# Substitutions in a minibinder against a YfdX family protein

The target is a YfdX family protein from the PVC group.

Target sequence: MIRHSFIFGLAVTALCGLVPSHAMGQEAASKEASIITNSDSAVADAEAEVEKARMAIEKGKQLIVSIPEDSPLMSEVASVLEAASDNWKIAIDSLKGAKVSASKIATASSDEIANDYALLAKVNAGVAHSGAKVVQIALLYIEAVAEDKTETLPVMRTSLQDALASSSQVQFNYERVKKIIAQKYSK

Starting binder, the first reference: SAEDELFMFQLAYEFERAISDRRDQGDEGINYPALSKALKEILDRFDAGELTEDEAEEALRELV

This is the structural model for those sequences.
């Protein structure tokens, strides 16, 4: 729930290094359970955002028919819809991939491997989450156009630009994490 | 090092989640380009050895 829990967890991990060697086996098993729970939470959060995006798409289909084809905003509407479509496909693929990565944590042979797969799962869930946000914000823009709320469009354009920048950055981060982990454990 | 890069991407993940949470809470004053640039500066200082992991985490906490 609160972000400081992640940061505090990292500090506790550093303290765990002072534990005797036979306790490390129990600590490693407990740490693995915590890592699995943390990545499962990230995947669940992403899944909830993807569901919100799915509902936004369904609403958008209904709203688009009320936008006149000769609207001066139609070119922008088309561009926003293309961005939403692209990010929807990315979000669906990334959510599936995040679940796959999370499923590998339980069979990891070390805490280091488990942590790396957890990060891979979390960042890919982040791709799904940020892509779903693009879809949701895009459909809020479509709603504003359909309802002729032109005074809100500048703020919505900024929000969409920020969401697209975030989505693009998280995709880049995921590809880097994936490459690093693949090279680290490639045999 | 690969471990330093993975740590930096863990911080980047936390940054994006924090910004999303603030937006969901109705924060309309988020300047994403400025915050994104500030995160990059924290990561660059960490990569340069100017910040420890704990210092970088604290800097992120203060940023968001």

All structures and binding effects here are computed predictions, so experiments might show something different.

## Mutant 1: E16K

Q: Binder E16 hydrogen-bonds to target S166 and rests against target V170. Is the E16K mutant predicted to hold the target more tightly?

A: Seemingly not; its predicted grip loosens greatly, and no reliable binding arrangement emerges. Lysine reverses the charge and cannot accept a hydrogen bond, so it probably cannot replace glutamate beside the serine.

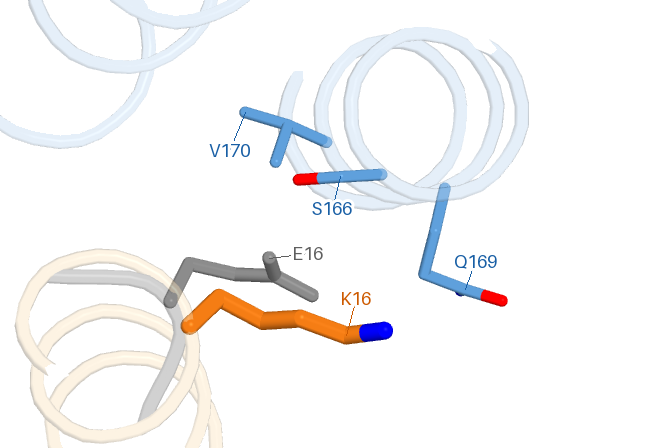
E16K overlaid on the reference pose near target S166, Q169 and V170, with the old side chain gray, the new one orange and target residues blue. Throughout, dashed lines are the polar contacts of just the one model drawn; the text follows the consensus of the predictions, so the two can differ.

## Mutant 2: L6W, F9N, E14W

Q: Binder L6 nestles among target L119, V177, I180 and I181; binder F9 lies against target N173, R176, V177 and I180; binder E14 touches target F6. Is the binder improved by L6W, F9N and E14W?

A: It appears not; predicted binding worsens sharply, and the binder's placement becomes uncertain. W6 may crowd the hydrophobic patch while N9 covers it poorly, but the individual effects cannot be separated.

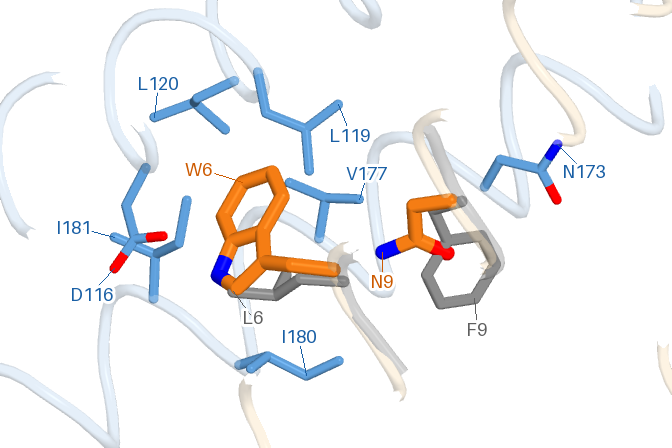
L6W and F9N overlaid on the reference pose near target L119, N173, V177 and I180.

## Mutant 3: E3T, L6T, Y32R

Q: Binder E3 forms a salt bridge with target K184, close to the target's acidic E112 and D116. Binder L6 occupies the hydrophobic patch, and Y32, on the binder's second helix, touches target D162, A165 and S166. How do E3T, L6T and Y32R change binding?

A: They severely erode predicted binding, leaving no dependable picture of the complex. Threonine can neither keep the salt bridge nor match leucine's nonpolar bulk, though losing the aromatic ring could also matter.

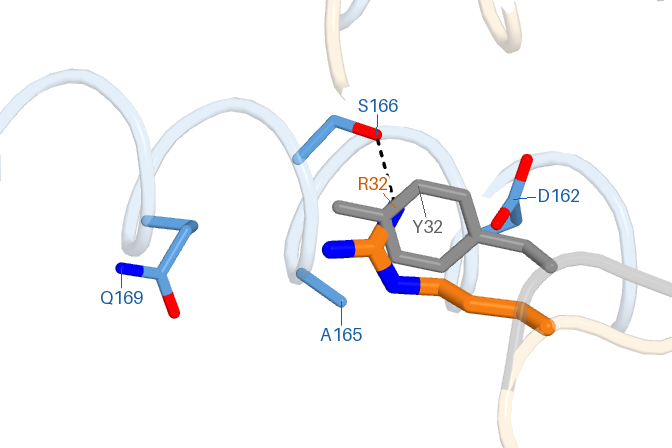
Y32R beside target D162, A165, S166 and Q169.

## Mutant 4: F9Y, A18Y, E57I

Q: Binder F9 contacts target N173, R176, V177 and I180, while binder A18 and E57 have no lasting target partners. Could you check whether F9Y, A18Y and E57I give the target a stronger partner than the reference?

A: No, a weaker one is predicted. Binder Y9 keeps the same neighbors and Y18 grazes target F8, but the binder shifts. Its Q10, L11 and Y13 gain contact with target I35, L15 and G126, respectively. It loses the salt bridge to target K184, the hydrogen bond to K122 and the packing against D162. Those losses may outweigh the gains, with no single substitution clearly responsible.

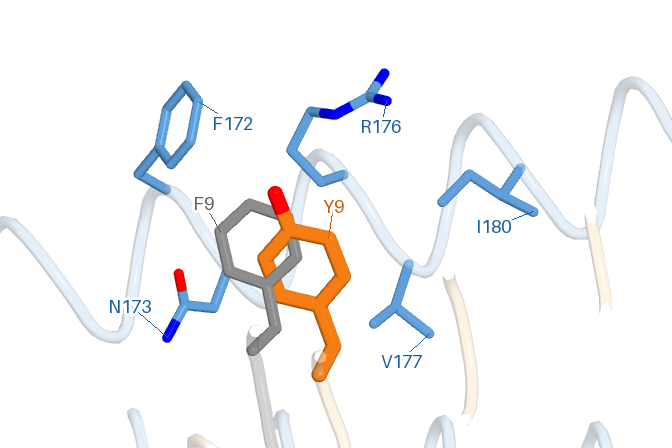
F9Y beside target N173, R176, V177 and I180.

## Mutant 5: E14R

Q: E14, on the binder's first helix, leans against target F6. Does E14R sacrifice binding strength?

A: Yes, much of the predicted strength is sacrificed, and the binder finds no convincing position. The old contact hardly explains this; perhaps a positive charge is unwelcome near the target's basic residues.

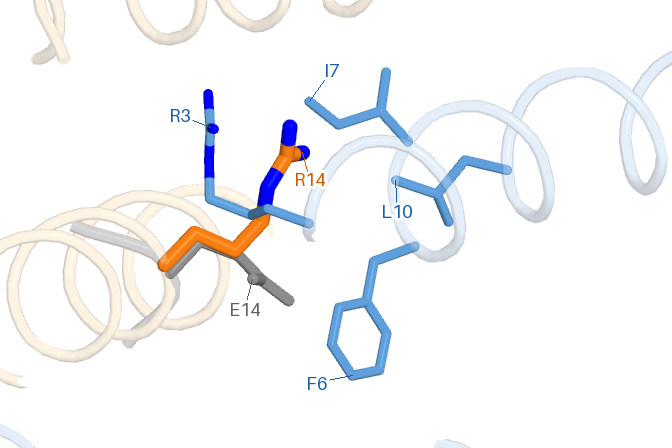
E14R overlaid on the reference pose near target R3, F6, I7 and L10.

## Mutant 6: L6Y

Q: Binder L6 sits among target L119, V177, I180 and I181. Does the L6Y mutant hold on more tightly in the prediction?

A: Seemingly not; its modelled grip is far looser, with no trustworthy docking arrangement. This isolated change suggests that the patch suits leucine better than a large ring with a polar tip, consistent with the mutants containing L6W and L6T.

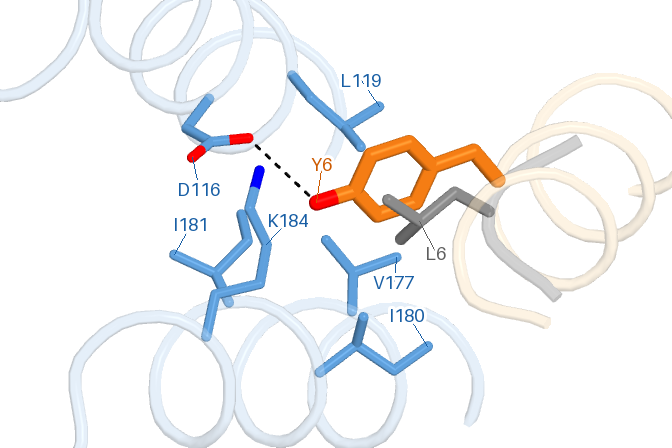
L6Y among target L119, V177, I180 and I181.

## Mutant 7: E3Q, Y13F, E57D

Q: Binder E3 pairs with target K184, binder Y13 rests on target K122 and V123, and binder E57 makes no regular target contact. Is the binder improved by E3Q, Y13F and E57D?

A: It appears not; computed binding worsens greatly. The binder moves, its Q3 disengages, and its F13 meets target V123, V170 and N173. Binder Q10 loses its hydrogen bond to target K122, and binder Y32 leaves target A165. Losing these links to the target's lysines may be costly, although no substitution can be singled out.

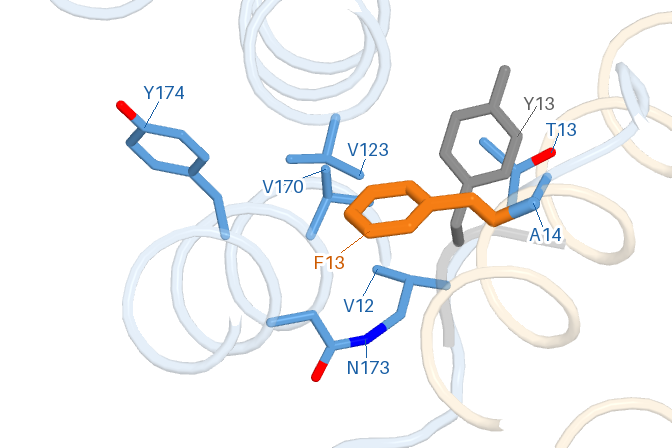
Y13F near target V123, V170, N173 and Y174.

## Mutant 8: V64E

Q: V64, at the binder's C-terminus, has no sustained contact with the target. Briefly, how does V64E change binding?

A: It erodes predicted binding drastically, and the complex becomes poorly defined. Interface contacts do not explain why.

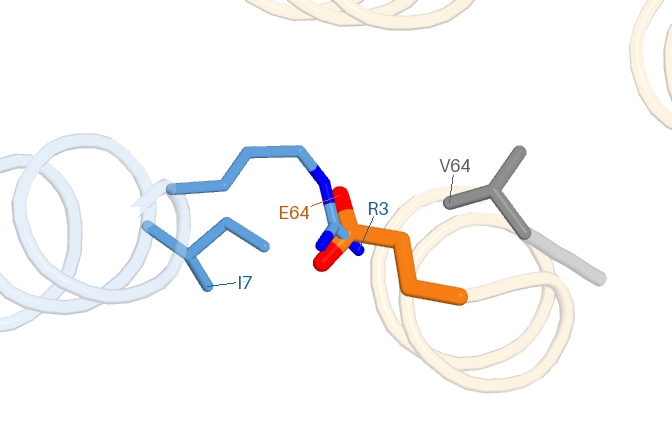
V64E overlaid on the reference pose near target R3 and I7.

## Mutant 9: E5F

Q: Binder E5 forms a salt bridge with target R176 and touches target I180. Could you check whether E5F gives the target a stronger partner?

A: No, it is expected to be a far weaker one, without a reliable bound position. Phenylalanine might cover isoleucine, but it cannot balance arginine's charge, which suggests that the salt bridge matters.

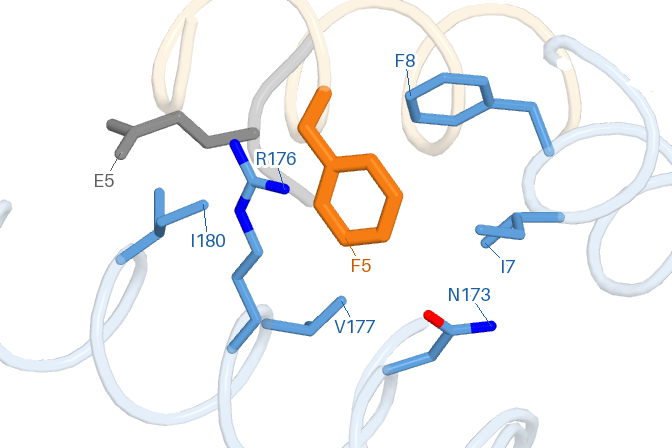
E5F beside target N173, R176, V177 and I180.

## Mutant 10: E5P, A18Y, R23A

Q: Binder E5 engages target R176 and I180, binder A18 has no consistent partner, and binder R23 brushes target D162. Do E5P, A18Y and R23A sacrifice binding strength?

A: Yes, predicted strength falls steeply, and the new contacts cannot be assigned with confidence. Proline removes the charge needed for the salt bridge and may distort the first helix; the other substitutions could contribute too.

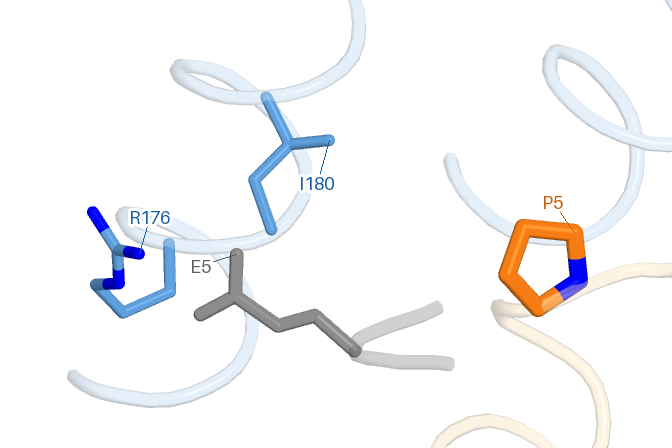
E5P overlaid on the reference pose near target R176 and I180.

## Mutant 11: G29S

Q: G29 lies in a binder loop and keeps no contact with the target. Is the G29S mutant predicted to hold on more tightly?

A: Seemingly yes; its computed grip tightens, and it becomes the reference. Binder S29 has no lasting target contact either, so the interface offers no direct explanation. Serine is less flexible than glycine and may steady the loop between the first two helices.

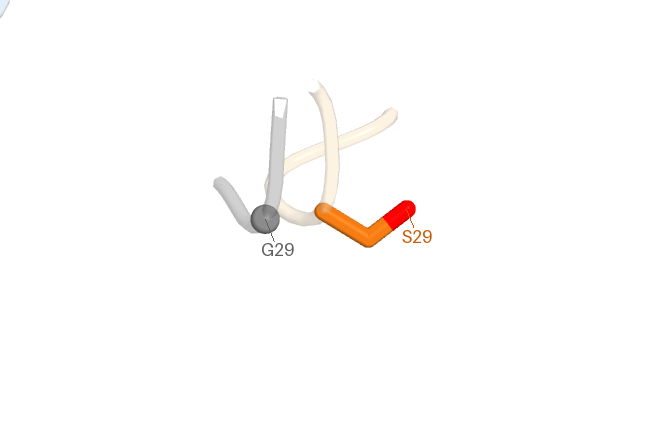
G29S, with no target residue close enough to be drawn.

## Mutant 12: F9H, E16Q, R17A

Q: In the reference, now carrying G29S, F9 covers target N173, R176, V177 and I180. Binder E16 engages target S166 and V170, and binder R17 forms a salt bridge with target D45. Is this binder improved by F9H, E16Q and R17A?

A: It appears not; modelled binding is much worse, and no credible complex forms. A more polar ring at position 9, a neutral hydrogen-bond partner at 16 and the missing charge at 17 are all plausible causes.

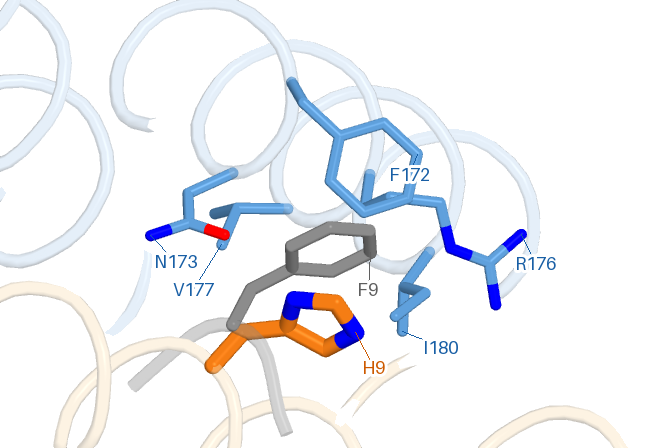
F9H beside target N173, R176, V177 and I180.

## Mutant 13: A2K, F9L, Y13D

Q: Binder A2 skims target I180, binder F9 contacts target N173, R176, V177 and I180, and binder Y13 lies on target K122 and V123. How do A2K, F9L and Y13D change binding?

A: They erode predicted binding. Binder K2 settles against target I180, which binder L9 no longer reaches, and binder D13 keeps only target V123. As the pose shifts, binder E16 and R17 gain packing against target S166 and H129, respectively, while binder E3 leaves both target K184 and the like-charged E112. The lost ring at position 13 and the broken salt bridge may account for the decline.

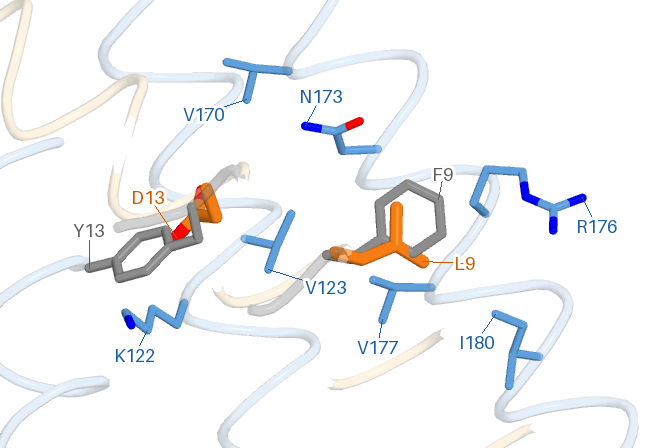
F9L and Y13D near target K122, V123, N173, R176 and V177.

## Mutant 14: A2T, L6A, E16D

Q: Binder A2 just reaches target I180, binder L6 meets target L119, V177 and I180, and binder E16 engages target S166 and V170. Could you check whether A2T, L6A and E16D make a stronger partner than the reference?

A: No, a much weaker one is predicted, and its placement is unclear. Alanine probably underfills the hydrophobic patch, and aspartate may be too short to reach the serine, but neither is tested alone.

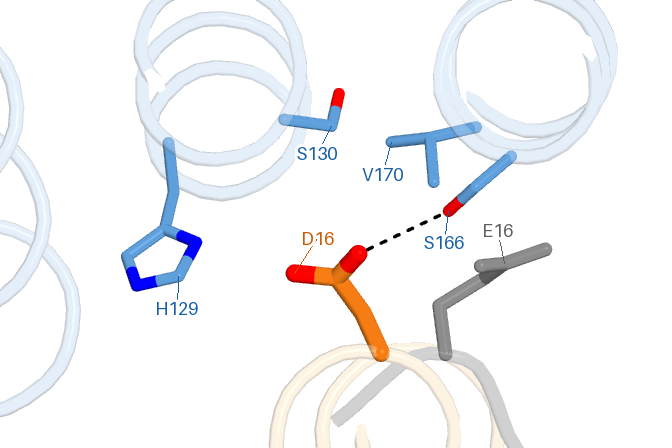
E16D near target H129, S130, S166 and V170.

## Mutant 15: A2D, F9L, Q10D

Q: Binder A2 grazes target I180, binder F9 rests on target N173, R176, V177 and I180, and binder Q10 touches target L119. Do A2D, F9L and Q10D sacrifice binding strength?

A: No, predicted strength improves, and all three join G29S in the reference. Binder D2 lies against target I180, while binder L9 retains target N173, R176 and V177. Binder D10 keeps target L119 and forms a salt bridge with target K122, which now also pairs with binder E14. Binder Y13 and R17 gain contact with target G126 and H129, respectively.

Charge pairing around the lysine is a likely benefit, though no substitution is isolated. F9L also appears in mutant 13, so its companions seem to decide the outcome.

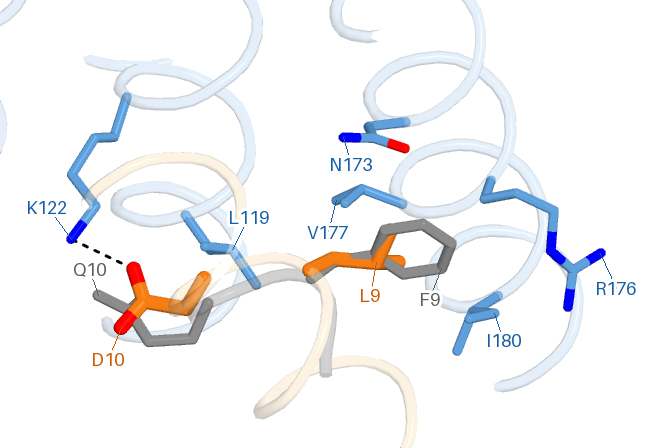
F9L and Q10D near target L119, K122, N173, R176 and V177.

## Mutant 16: K40Q

Q: K40, on the binder's second helix, has no persistent target partner. Is the K40Q mutant expected to hold on more tightly?

A: Seemingly not; its predicted grip stays similar, so the reference keeps K40. The binder repositions, but Q40 also stays out of the interface, suggesting that this charge matters little.

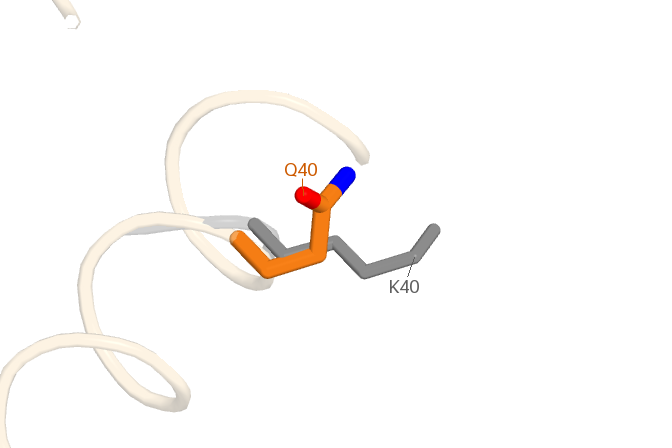
K40Q, with no target residue near enough to show.

## Mutant 17: I19A

Q: I19 sits on the binder's first helix without engaging the target. Is the binder improved by I19A?

A: It appears not; predicted binding worsens sharply. Binder A19 remains unengaged, yet the pose changes: binder L6 gains target I181 and binder Y32 loses target S166. Isoleucine may support the binder's own fold in a way the smaller alanine cannot.

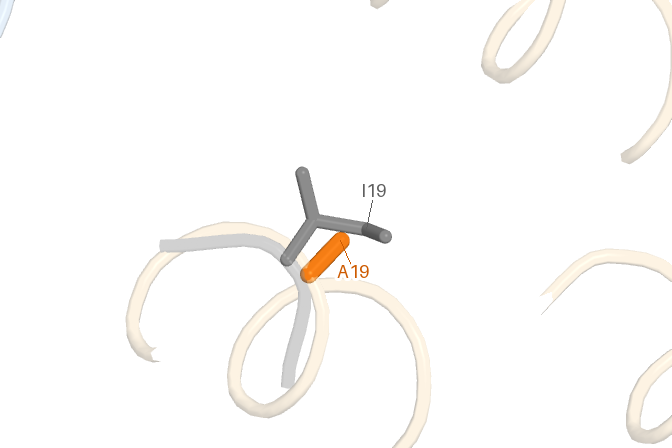
I19A, with no target residue within drawing distance.

## Mutant 18: E53R

Q: E53, on the binder's third helix, makes no lasting target contact. How does E53R change binding?

A: It heavily erodes computed binding. Binder R53 finds no target partner, but the binder shifts. Its E5 packs against target R176, its D47 forms a salt bridge with that arginine, and its L6 reaches target I181, while its Y32 loses target D162 and S166. The charge reversal may act indirectly through the binder's helices; the contacts leave the cause uncertain.

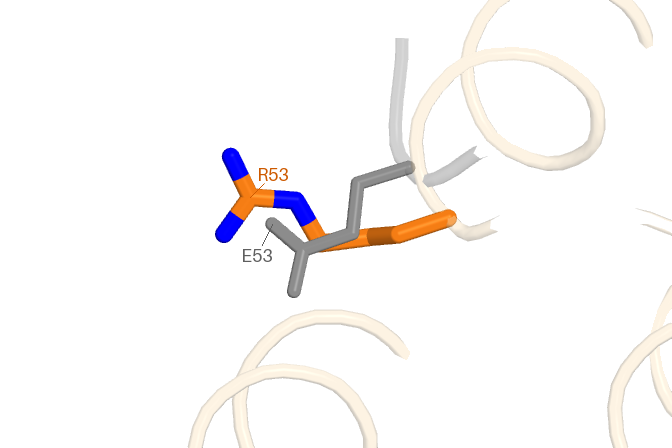
E53R with the reference binder overlaid on the new pose and no target residue close enough to be drawn.

## The design with A2D, F9L, Q10D and G29S

Mutant 15 is the best overall. It is predicted to bind far better than the starting design, with a confidently modelled interface.

Final sequence: SDEDELFMLDLAYEFERAISDRRDQGDESINYPALSKALKEILDRFDAGELTEDEAEEALRELV

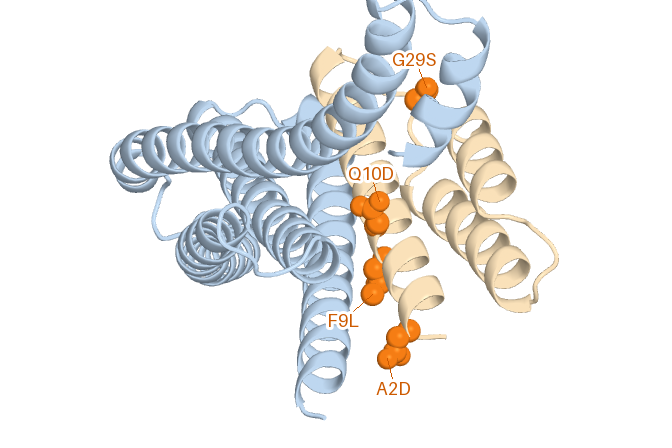
The whole final complex, with the target pale blue, the binder pale orange and side chains that differ from the start as orange spheres.

## What this target wants from a binder

The predictions favor a first helix that combines nonpolar packing with matched charges. Binder position 6 suits leucine, set against target L119, V177 and I180. Position 9 accommodates leucine or phenylalanine beside target N173, R176 and V177. Binder Y13 covers target K122, V123 and G126, and Y32 on the second helix extends the interface to target D162 and S166.

Around this packing, the favored design has acidic residues at binder position 3 for target K184, at 5 for target R176, and at 10 and 14 for target K122. Binder R17 and D24 pair with target D45 and K133, respectively, and binder E16 hydrogen-bonds to target S166. Several of these preferences rest on combined substitutions, and binder D24 is never varied.

The predictions disfavor positive charge at binder positions 14 and 16 and aromatic rings at 5 and 6. Away from the interface, they favor serine over glycine at 29 and keeping binder I19, E53 and V64: a residue without target contacts is not necessarily free to change.